The target was a GntR-family regulatory protein from Actinomycetes, possibly a single domain of it. Its binding site spanned helical surfaces, short strands and neighbouring loops.

Target sequence: MPAFDPDPNLPGYTYLRFADYLTAEIDAGRLRAGSRLAGEQELAQVHGVSLGTVRRAMVVLRERGLVATWPSKGSFVAGEAAPPAGAGADGEGDEQP

Starting antibody Fv: VH: EVQLVESGGGLVQPGGSLRLSCAASGFTFSKHEMNWVRQAPGKGLEWVSYINHRTNITYYADSVKGRFTISRDNAKNSLYLQMNSLRAEDTAVYYCARGTEYDPYSLASNAFAYWGQGTLVTVSS VL: DIVMTQSPLSLPVTPGEPASISCRSSQSFEDDDGVSMLDWYLQKPGQSPQLLIYLTSNRFSGVPDRFSGSGSGTDFTLKISRVEAEDVGVYYCMQSADPPTFGQGTRLEIK

Predicted complex (target, then binder):
């Protein structure tokens, strides 16, 4: 499993890079639909990011349809209706035409 | 133009029930998280409840958990709040609010950019 | 639970003068880039709240540039460089990093 690089000097916003990292882990199937993400403190500690970064990354993942709730209250990888990883800009679980 | 219009408020006795509705237009309702926020007369704002746009997983403020149920009907572009076991402290104007979403030009944010006009719920003997 | 505390609670201002409203949080919610999900709303008399500032310092669409936001850590400020009559109302800060919580509000009045 690739590690996230939290270096703030890398280009791009850290929260967005972290959101992209978690998206890739979900897309690769290493985080399954319906699974509970680790709590926000654990995510922060494991990946070397602040709680604020975790919380902002979850905003991105919620918009992408990949998680369902506020991070501090137990986030879940979005379930069944999600299309295969990378299916569309809208990332809807419904999908479809 | 984004519009949110609440309805269903009124006078109800303690222990009673009431169902609020919020009609949405001017945007793709099914792609947006929705919230209820309330304001007791002469008081400040209090977030009440949230519903996710894809999974319909919900979350509630501790003050209403177990008594209120948020729901949505994407086919009708409508958000609902079922309020049971009402108490005097639930007296407030109730607003529906659209949470932040991304467009290509905005940073990720949870700000409430759009609010309805509110509907008054009065819980009184 | 992040508690938001505003000061002052009442702010009489002479038209054309600056105004400043403080918001303090019980804990930091900054991300690693120094950005906090701290938003400001104005509720004009008889109206619904309207968004002014999001992410500490970004003006929402249509908000006049006399409004500015700043802050870091647990301390945040909304400034109005020249208060106008239309700015009357109650100002609320809100954190949205956790389930949202609002400050108590600051009533701005023309004196």
């Amino acid at each position: 499993m690739p590690a996230f690089d939290p270096d703030p000097n890398l280009p791009g916003y850290t929260y967005l890079r972290f959101a992209d990292y978690l998206t890739a882990e979900i897309d690769a199937g290493r985080l399954r639909a319906g699974s509970r993400l680790a709590g926000e403190q654990e995510l922060a500690q494991v990946h070397g990011v602040s709680l604020g970064t975790v919380r902002r990354a979850m905003v991105v993942l919620r918009e992408r349809g990949l998680v369902a709730t506020w991070p501090s209250k137990g986030s879940f990888v979005a379930g069944e209706a999600a299309p295969p990883a990378g299916a569309g800009a809208d990332g809807e679980g419904d999908e479809q035409p | 133009e984004v519009q949110l219009v609440e309805s269903g408020g009124g006078l109800v006795q303690p222990g009673g029930s009431l169902r609020l509705s919020c009609a949405a237009s001017g945007f793709t309702f099914s792609k947006h998280e929705m919230n209820w926020v309330r304001q007791a007369p002469g008081k400040g704002l209090e977030w009440v409840s949230y519903i996710n746009h894809r999974t319909n997983i919900t979350y509630y403020a501790d003050s209403v958990k177990g008594r209120f149920t948020i729901s949505r009907d994407n086919a009708k572009n409508s958000l609902y709040l079922q309020m049971n076991s009402l108490r005097a402290e639930d007296t407030a104007v109730y607003y529906c609010a659209r949470g932040t979403e991304y467009d290509p030009y905005s940073l990720a944010s949870n700000a409430f950019a759009y609010w309805g006009q509110g509907t008054l719920v009065t819980v009184s003997s | 639970d992040i508690v938001m505390t505003q000061s002052p609670l009442s702010l009489p201002v002479t038209p054309g003068e600056p105004a400043s409203i403080s918001c303090r949080s019980s804990q930091s919610f900054e991300d690693d880039d120094g950005v906090s999900m701290l938003d400001w709303y104005l509720q004009k008399p008889g109206q619904s709240p309207q968004l002014l500032i999001y992410l500490t310092s970004n003006r929402f669409s249509g908000v006049p540039d006399r409004f500015s936001g700043s802050g870091s850590g647990t301390d945040f400020t909304l400034k109005i460089s020249r208060v106008e009559a239309e700015d009357v109302g109650v100002y609320y800060c809100m954190q949205s990093a956790d389930p949202p919580t609002f400050g108590q509000g600051t009533r701005l009045e023309i004196k």

The prefixes H: and L: mark the antibody's heavy and light chains, each numbered sequentially; unprefixed residues belong to the target. All structures and outcomes here were computed, and none was measured in an assay. Each trial was built on and compared with the running best, initially the starting design, and its mutations were discarded unless described as kept.

## Trial 1: H3 and L1 loops

H:L107G with L:D31A made binding less likely, by the model. H:Leu107 had rested against Tyr13, while L:Asp31 had touched Gly52 and Thr53 and formed a salt bridge with Arg56. The variant could not be placed reliably. Losing either the hydrophobic side chain or the charge pair could have been responsible.

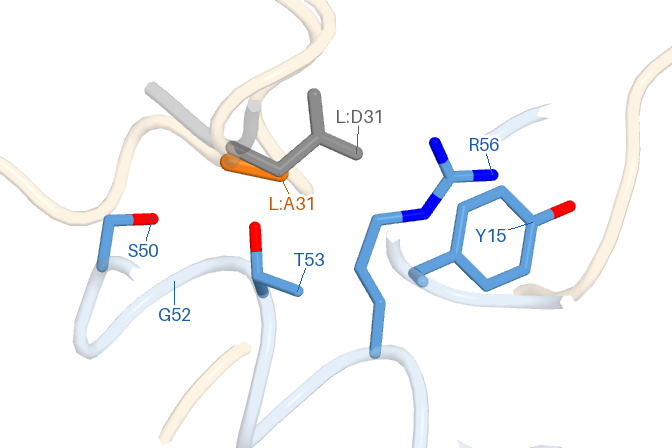
L:D31A near target Gly52, Thr53 and Arg56, with the old side chain gray, the new one orange and target residues blue. Dashes in these pictures mark polar contacts in a single prediction; the description keeps to bonds found in a majority of the models.

## Trial 2: H2 and L1 loops

H:R54Y and L:V35E left predicted affinity essentially unchanged. H:Tyr54 touched Gly65 and Ala78 but lacked the arginine's hydrogen bond to the Gly65 backbone. L:Glu35 turned a nonpolar contact with Arg56 into a salt bridge. The pose shifted, and the two effects may have cancelled.

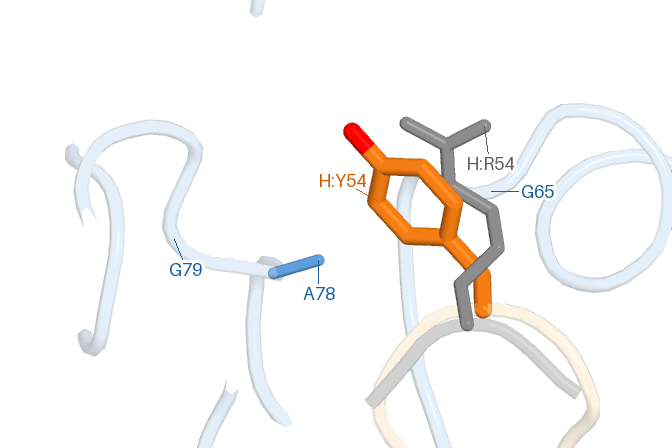
H:R54Y near Gly65 and Ala78, with the old binder overlaid on the new pose.

## Trial 3: H1 and H3 loops

With H:K31L and H:Y102F, predicted affinity increased, and both were kept. H:Lys31 had touched Glu92, whereas the leucine had no lasting partner. H:Phe102 stayed against Glu63 but lost the tyrosine's contact with Val59, including a backbone hydrogen bond. These lost contacts did not explain the improvement.

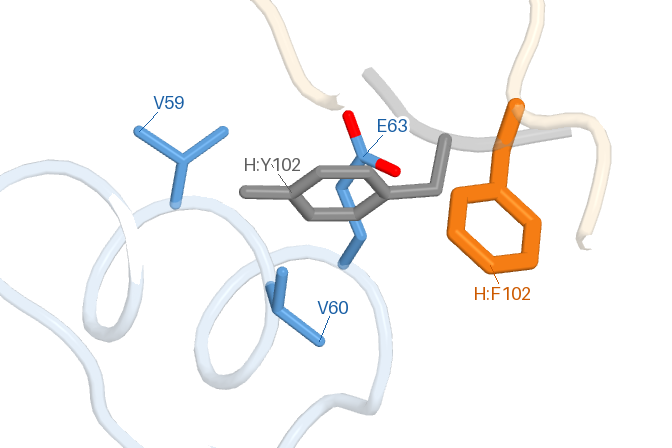
H:Y102F near Val59 and Glu63.

## Trial 4: L1 and L2 loops

L:D33N plus L:L55H produced a large predicted loss. L:Asp33 had touched Tyr13 and hydrogen-bonded to the side chain and backbone of Thr14; L:Leu55 had lain against Arg56. No dependable binding arrangement emerged. Asparagine accepts hydrogen bonds less strongly than aspartate, and histidine is more polar than leucine, so either contact may have suffered.

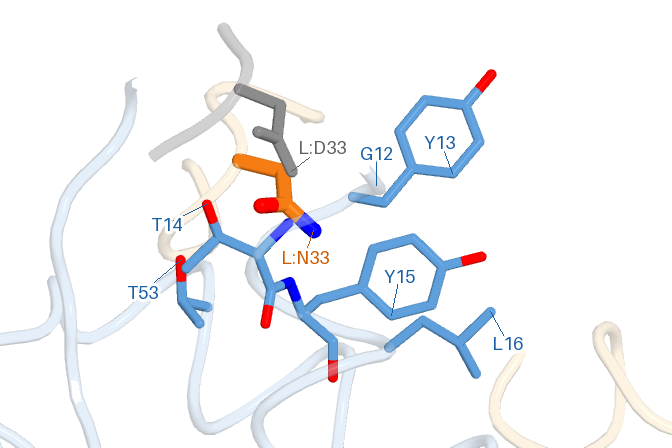
L:D33N near Tyr13 and Thr14, overlaid on the earlier pose.

## Trial 5: H2 and H3 loops

After H:N52S and H:F102Y, predicted affinity decreased. H:Asn52 had hydrogen-bonded to the Ala68 backbone, which the shorter serine perhaps could not reach. Position H:102 touched Glu63 with either ring. The pose also moved, separating H:Asn110 from Trp70.

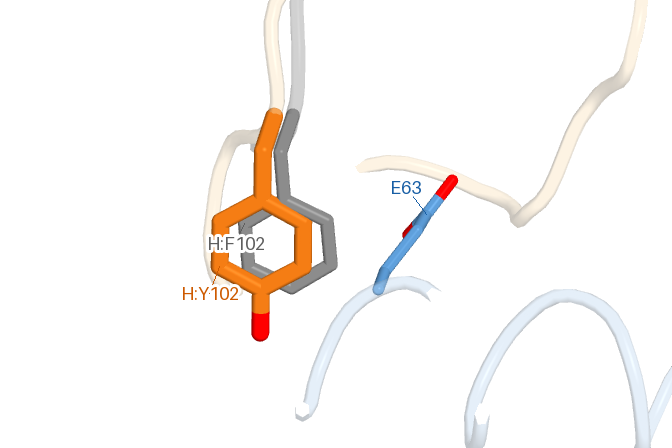
H:F102Y beside Glu63.

## Trial 6: H2 and L2 loops

The variant carrying H:T58K and L:L55V was much less likely to bind, by the model. H:Thr58 had only grazed Gly88 and Ala89, while L:Leu55 had contacted Arg56. The new complex was too uncertain to interpret. The shorter valine may have supported Arg56 poorly, although the lysine could also have contributed.

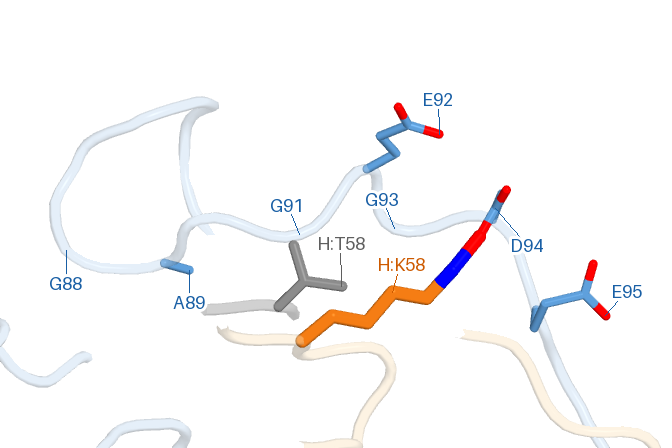
H:T58K near Gly88 and Ala89.

## Trial 7: H1 and L1 loops

H:N35W and L:D33H sharply decreased predicted affinity. H:Asn35 had sat at the fringe of Trp70, and L:Asp33 had bonded to Thr14. The model found no convincing placement. Tryptophan may have crowded the interface, or histidine may have failed to reproduce the carboxylate's hydrogen bonds.

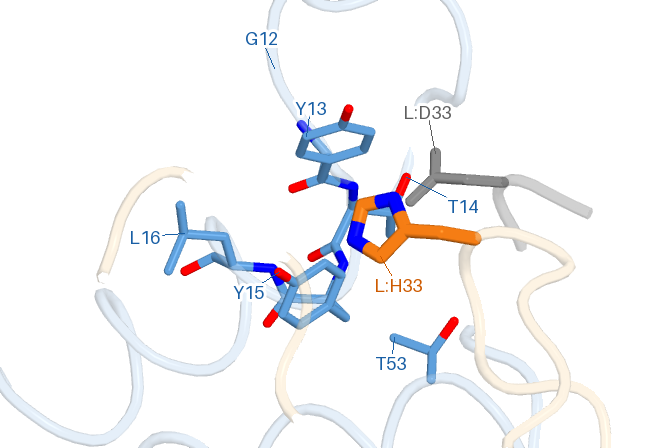
L:D33H near Tyr13 and Thr14, overlaid on the earlier pose.

## Trial 8: H2 loop

H:H53Y with H:R54V gave a predicted loss. H:His53 had brushed Arg62, and the tyrosine gained a hydrogen bond to the Glu63 backbone. H:Val54 still touched Gly65, but its nonpolar side chain could not replace the arginine's hydrogen bond. As the pose shifted, H:Asn110 left Trp70 and L:Leu55 left Arg56, apparently outweighing the new bond.

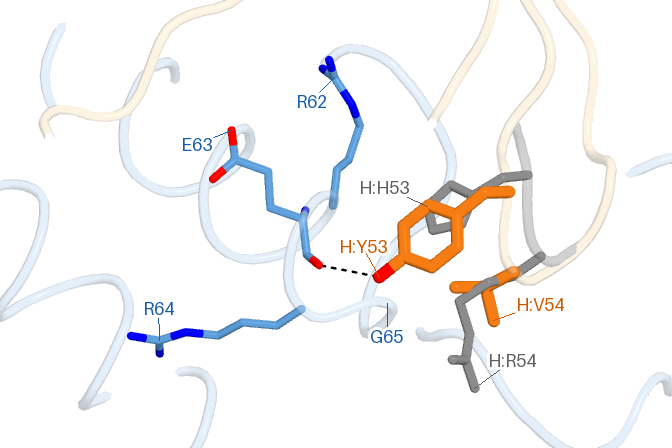
H:R54V and H:H53Y near Arg62, Glu63 and Gly65.

## Trial 9: H1 and L3 loops

H:E33N and L:P99I brought a large predicted gain, and both were kept. Position H:33 traded a salt bridge with Arg62 for a hydrogen bond to Glu63. L:Pro99 had touched Trp70 and Lys73, while the isoleucine made no persistent contact.

In the shifted pose, H:His53 also bonded to Glu63, H:Ile57 replaced H:Tyr50 against Trp70, and H:Tyr59 moved from Lys73 to Pro71. A neutral hydrogen-bond donor plausibly suited Glu63 better than another acid, though neither mutation was tested alone.

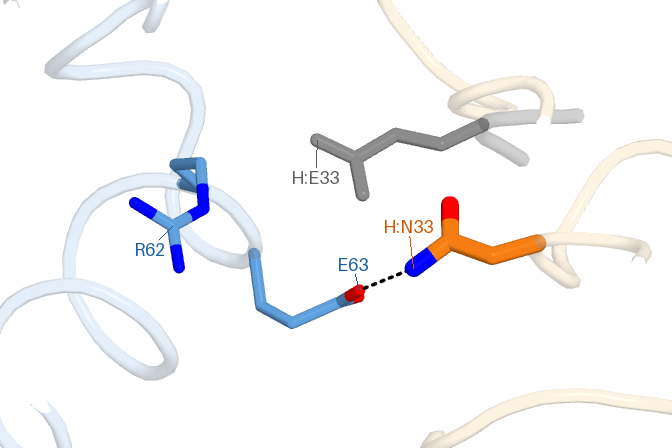
H:E33N near Arg62 and Glu63.

## Trial 10: H2 and L3 loops

Predicted affinity fell steeply with H:I57L and L:A97G. H:Leu57 met Arg62 and Thr69 instead of Trp70, while position L:97 remained marginal to Arg55. The binder shifted, breaking the bond from H:Tyr59 to the Thr69 backbone and parting L:Met37 from Arg55. Isoleucine's branching may have fitted Trp70 better, or glycine may have loosened its own loop.

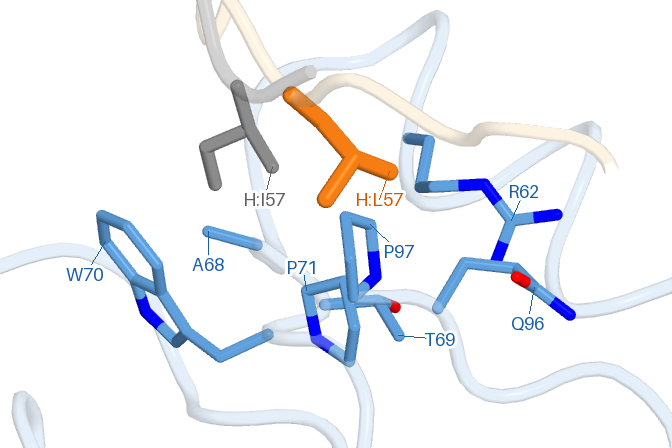
H:I57L near Arg62, Thr69 and Trp70.

## Trial 11: H1 and H3 loops

H:N33E and H:F102Y made binding far less likely, by the model. H:Glu33 recovered the Arg62 salt bridge, and H:Tyr102 touched Glu63, where the phenylalanine no longer had steady contact. However, the pose changed, H:33, H:His53 and H:Arg54 all lost their hydrogen bonds to Glu63, and H:Ile57 left Trp70. That network seemed more valuable than the salt bridge.

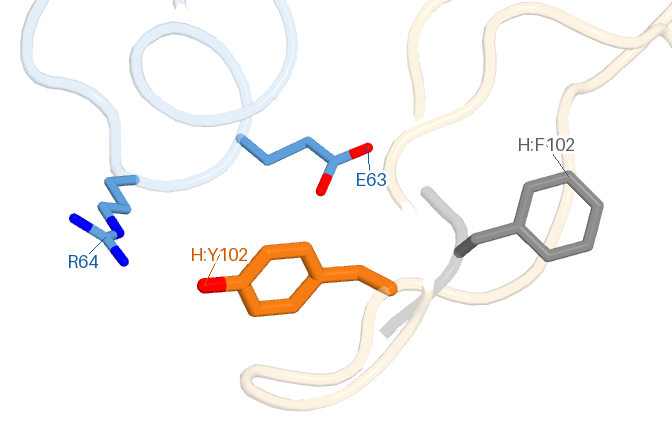
H:F102Y near Glu63 and Arg64, with the old binder overlaid on the new pose.

## Trial 12: L1 loop

A large predicted loss followed L:F29T and L:E30M. L:Phe29 had only skimmed Gly52 and Arg55, and L:Glu30 had bonded to Ser50 through its backbone. The variant's position was unresolved. Since methionine retains those backbone atoms, the cause may have been indirect, such as altered loop shape or charge.

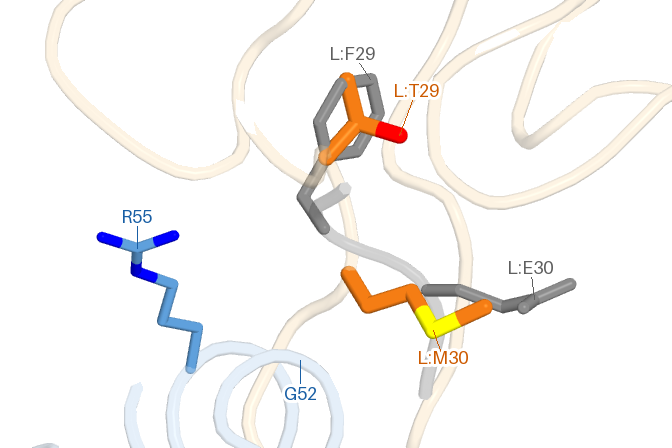
L:E30M and L:F29T near Gly52 and Arg55, overlaid on the earlier pose.

## Trial 13: H1 and H2 loops

H:S30K with H:H53Q greatly decreased predicted affinity. Neither residue at H:30 engaged the target consistently, and H:Gln53 only grazed Glu63, losing the histidine's hydrogen bond. In the altered pose, Arg55 lost L:Met37 and gained a salt bridge with L:Asp98, which apparently did not compensate.

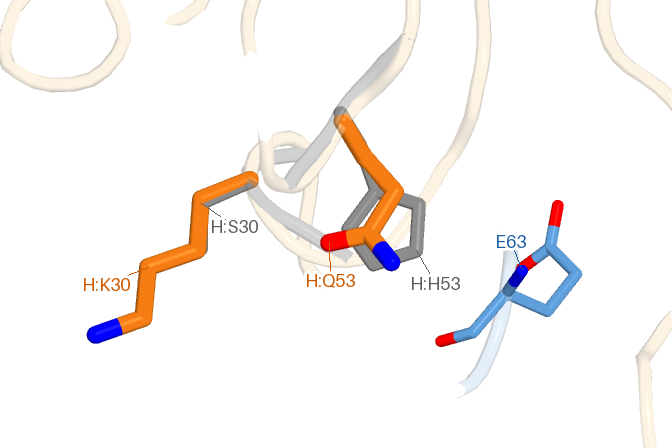
H:H53Q and H:S30K with Glu63, the old binder overlaid on the new pose.

## Trial 14: H2 and L1 loops

With H:R54W and L:D33L, the design was much less likely to bind, by the model. H:Arg54 had bonded to the Glu63 backbone, and L:Asp33 to Thr14. No trustworthy complex was obtained. Leucine's side chain cannot hydrogen-bond, and the earlier aromatic at H:54 had come with little change, so suspicion fell more on L:D33L.

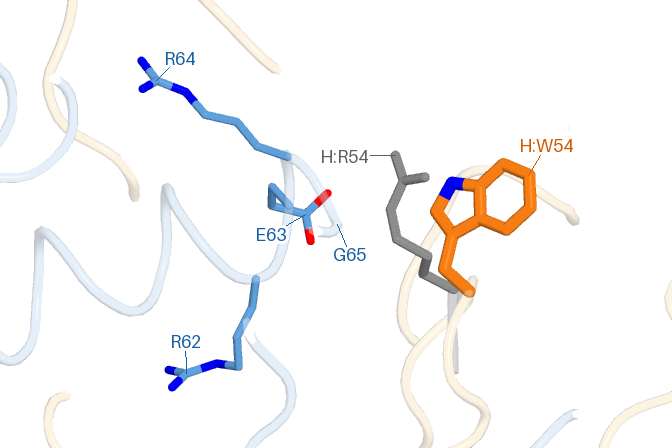
H:R54W near Glu63 and Gly65, overlaid on the earlier pose.

## Trial 15: H2 loop

H:T55I and H:T58H led to a large predicted loss. Both threonines had been peripheral, whereas H:Ile55 pressed against Ala68 and H:His58 against Asp94. The pose moved and L:Met37 lost Arg55, suggesting that the extra bulk displaced the binder.

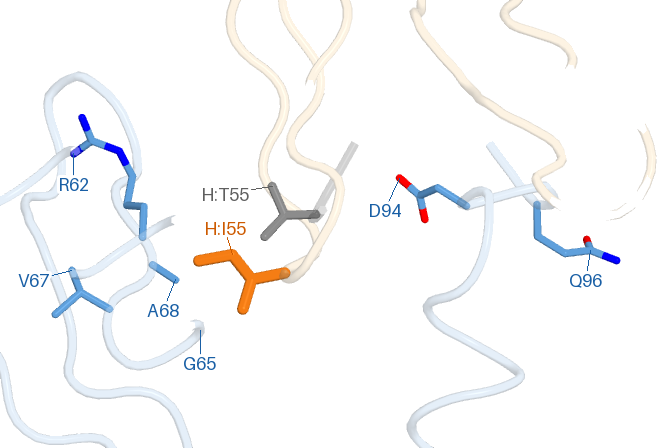
H:T55I near Ala68 and Asp94.

## Trial 16: H2 loop

Predicted affinity increased with H:T58D and H:Y59S, and both were kept. Position H:58 remained in slight contact with Pro71. H:Ser59 still touched Pro71 but lacked the tyrosine's bond to the Thr69 backbone, while H:Ala108 regained Val59. The smaller side chain may have eased the fit, though its effect was not isolated.

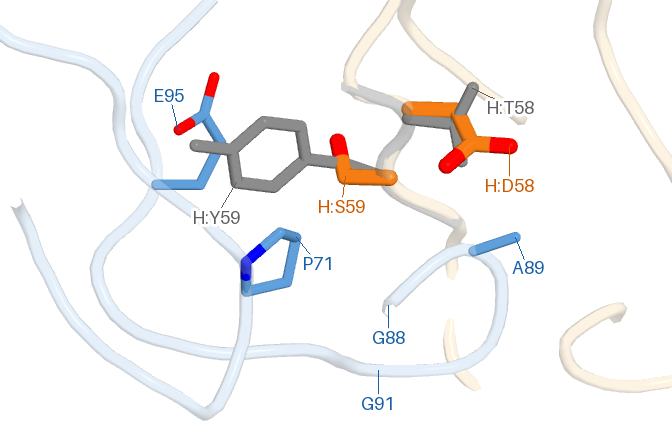
H:Y59S and H:T58D near Pro71, with the old binder overlaid on the new pose.

## The resulting design

The overall best came from trial 16 and carried H:K31L, H:E33N, H:T58D, H:Y59S, H:Y102F and L:P99I. Its predicted affinity was far above that of the start, and its interface was modelled with confidence.

Final sequence: VH: EVQLVESGGGLVQPGGSLRLSCAASGFTFSLHNMNWVRQAPGKGLEWVSYINHRTNIDSYADSVKGRFTISRDNAKNSLYLQMNSLRAEDTAVYYCARGTEFDPYSLASNAFAYWGQGTLVTVSS VL: DIVMTQSPLSLPVTPGEPASISCRSSQSFEDDDGVSMLDWYLQKPGQSPQLLIYLTSNRFSGVPDRFSGSGSGTDFTLKISRVEAEDVGVYYCMQSADIPTFGQGTRLEIK

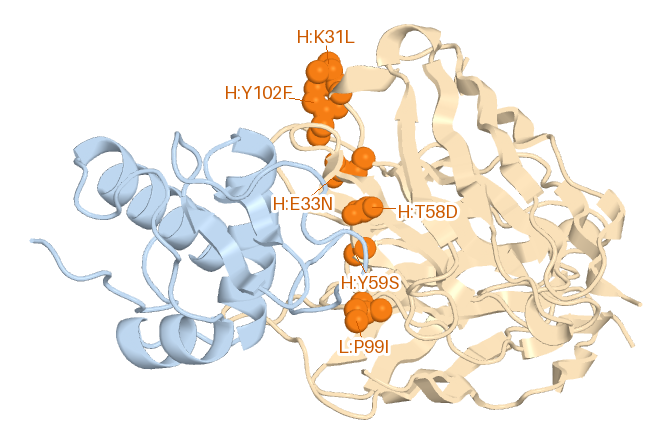
The final complex, with the target pale blue, the binder pale orange and mutated side chains as orange spheres.

## What the target favored

Because mutations came in pairs, preferences at single positions remained inferences. On the light chain, the predictions favored an acidic loop: L:Asp31 paired with Arg56, L:Asp32 bonded to Ser50 and Thr53, and L:Asp33 bonded to Thr14. Hydrophobic L:Met37 and L:Leu55 lay against Arg56.

On the heavy chain, they favored hydrogen-bond donors around Glu63, namely H:Asn33, H:His53 and H:Arg54. Branched H:Ile57 covered Ala68 to Trp70, and a small H:Ser59 sufficed beside Pro71. H:Leu107 met Tyr13, while H:Ala108 bonded through its backbone to Tyr15 and Arg56.

The predictions argued against replacing L:Asp33 or L:Leu55, altering L:Phe29 and L:Glu30 together, restoring H:Glu33 or H:Tyr102, and enlarging H:55 and H:58 together. New salt bridges were no guarantee of a predicted gain, particularly when the hydrogen bonds to Glu63 were lost.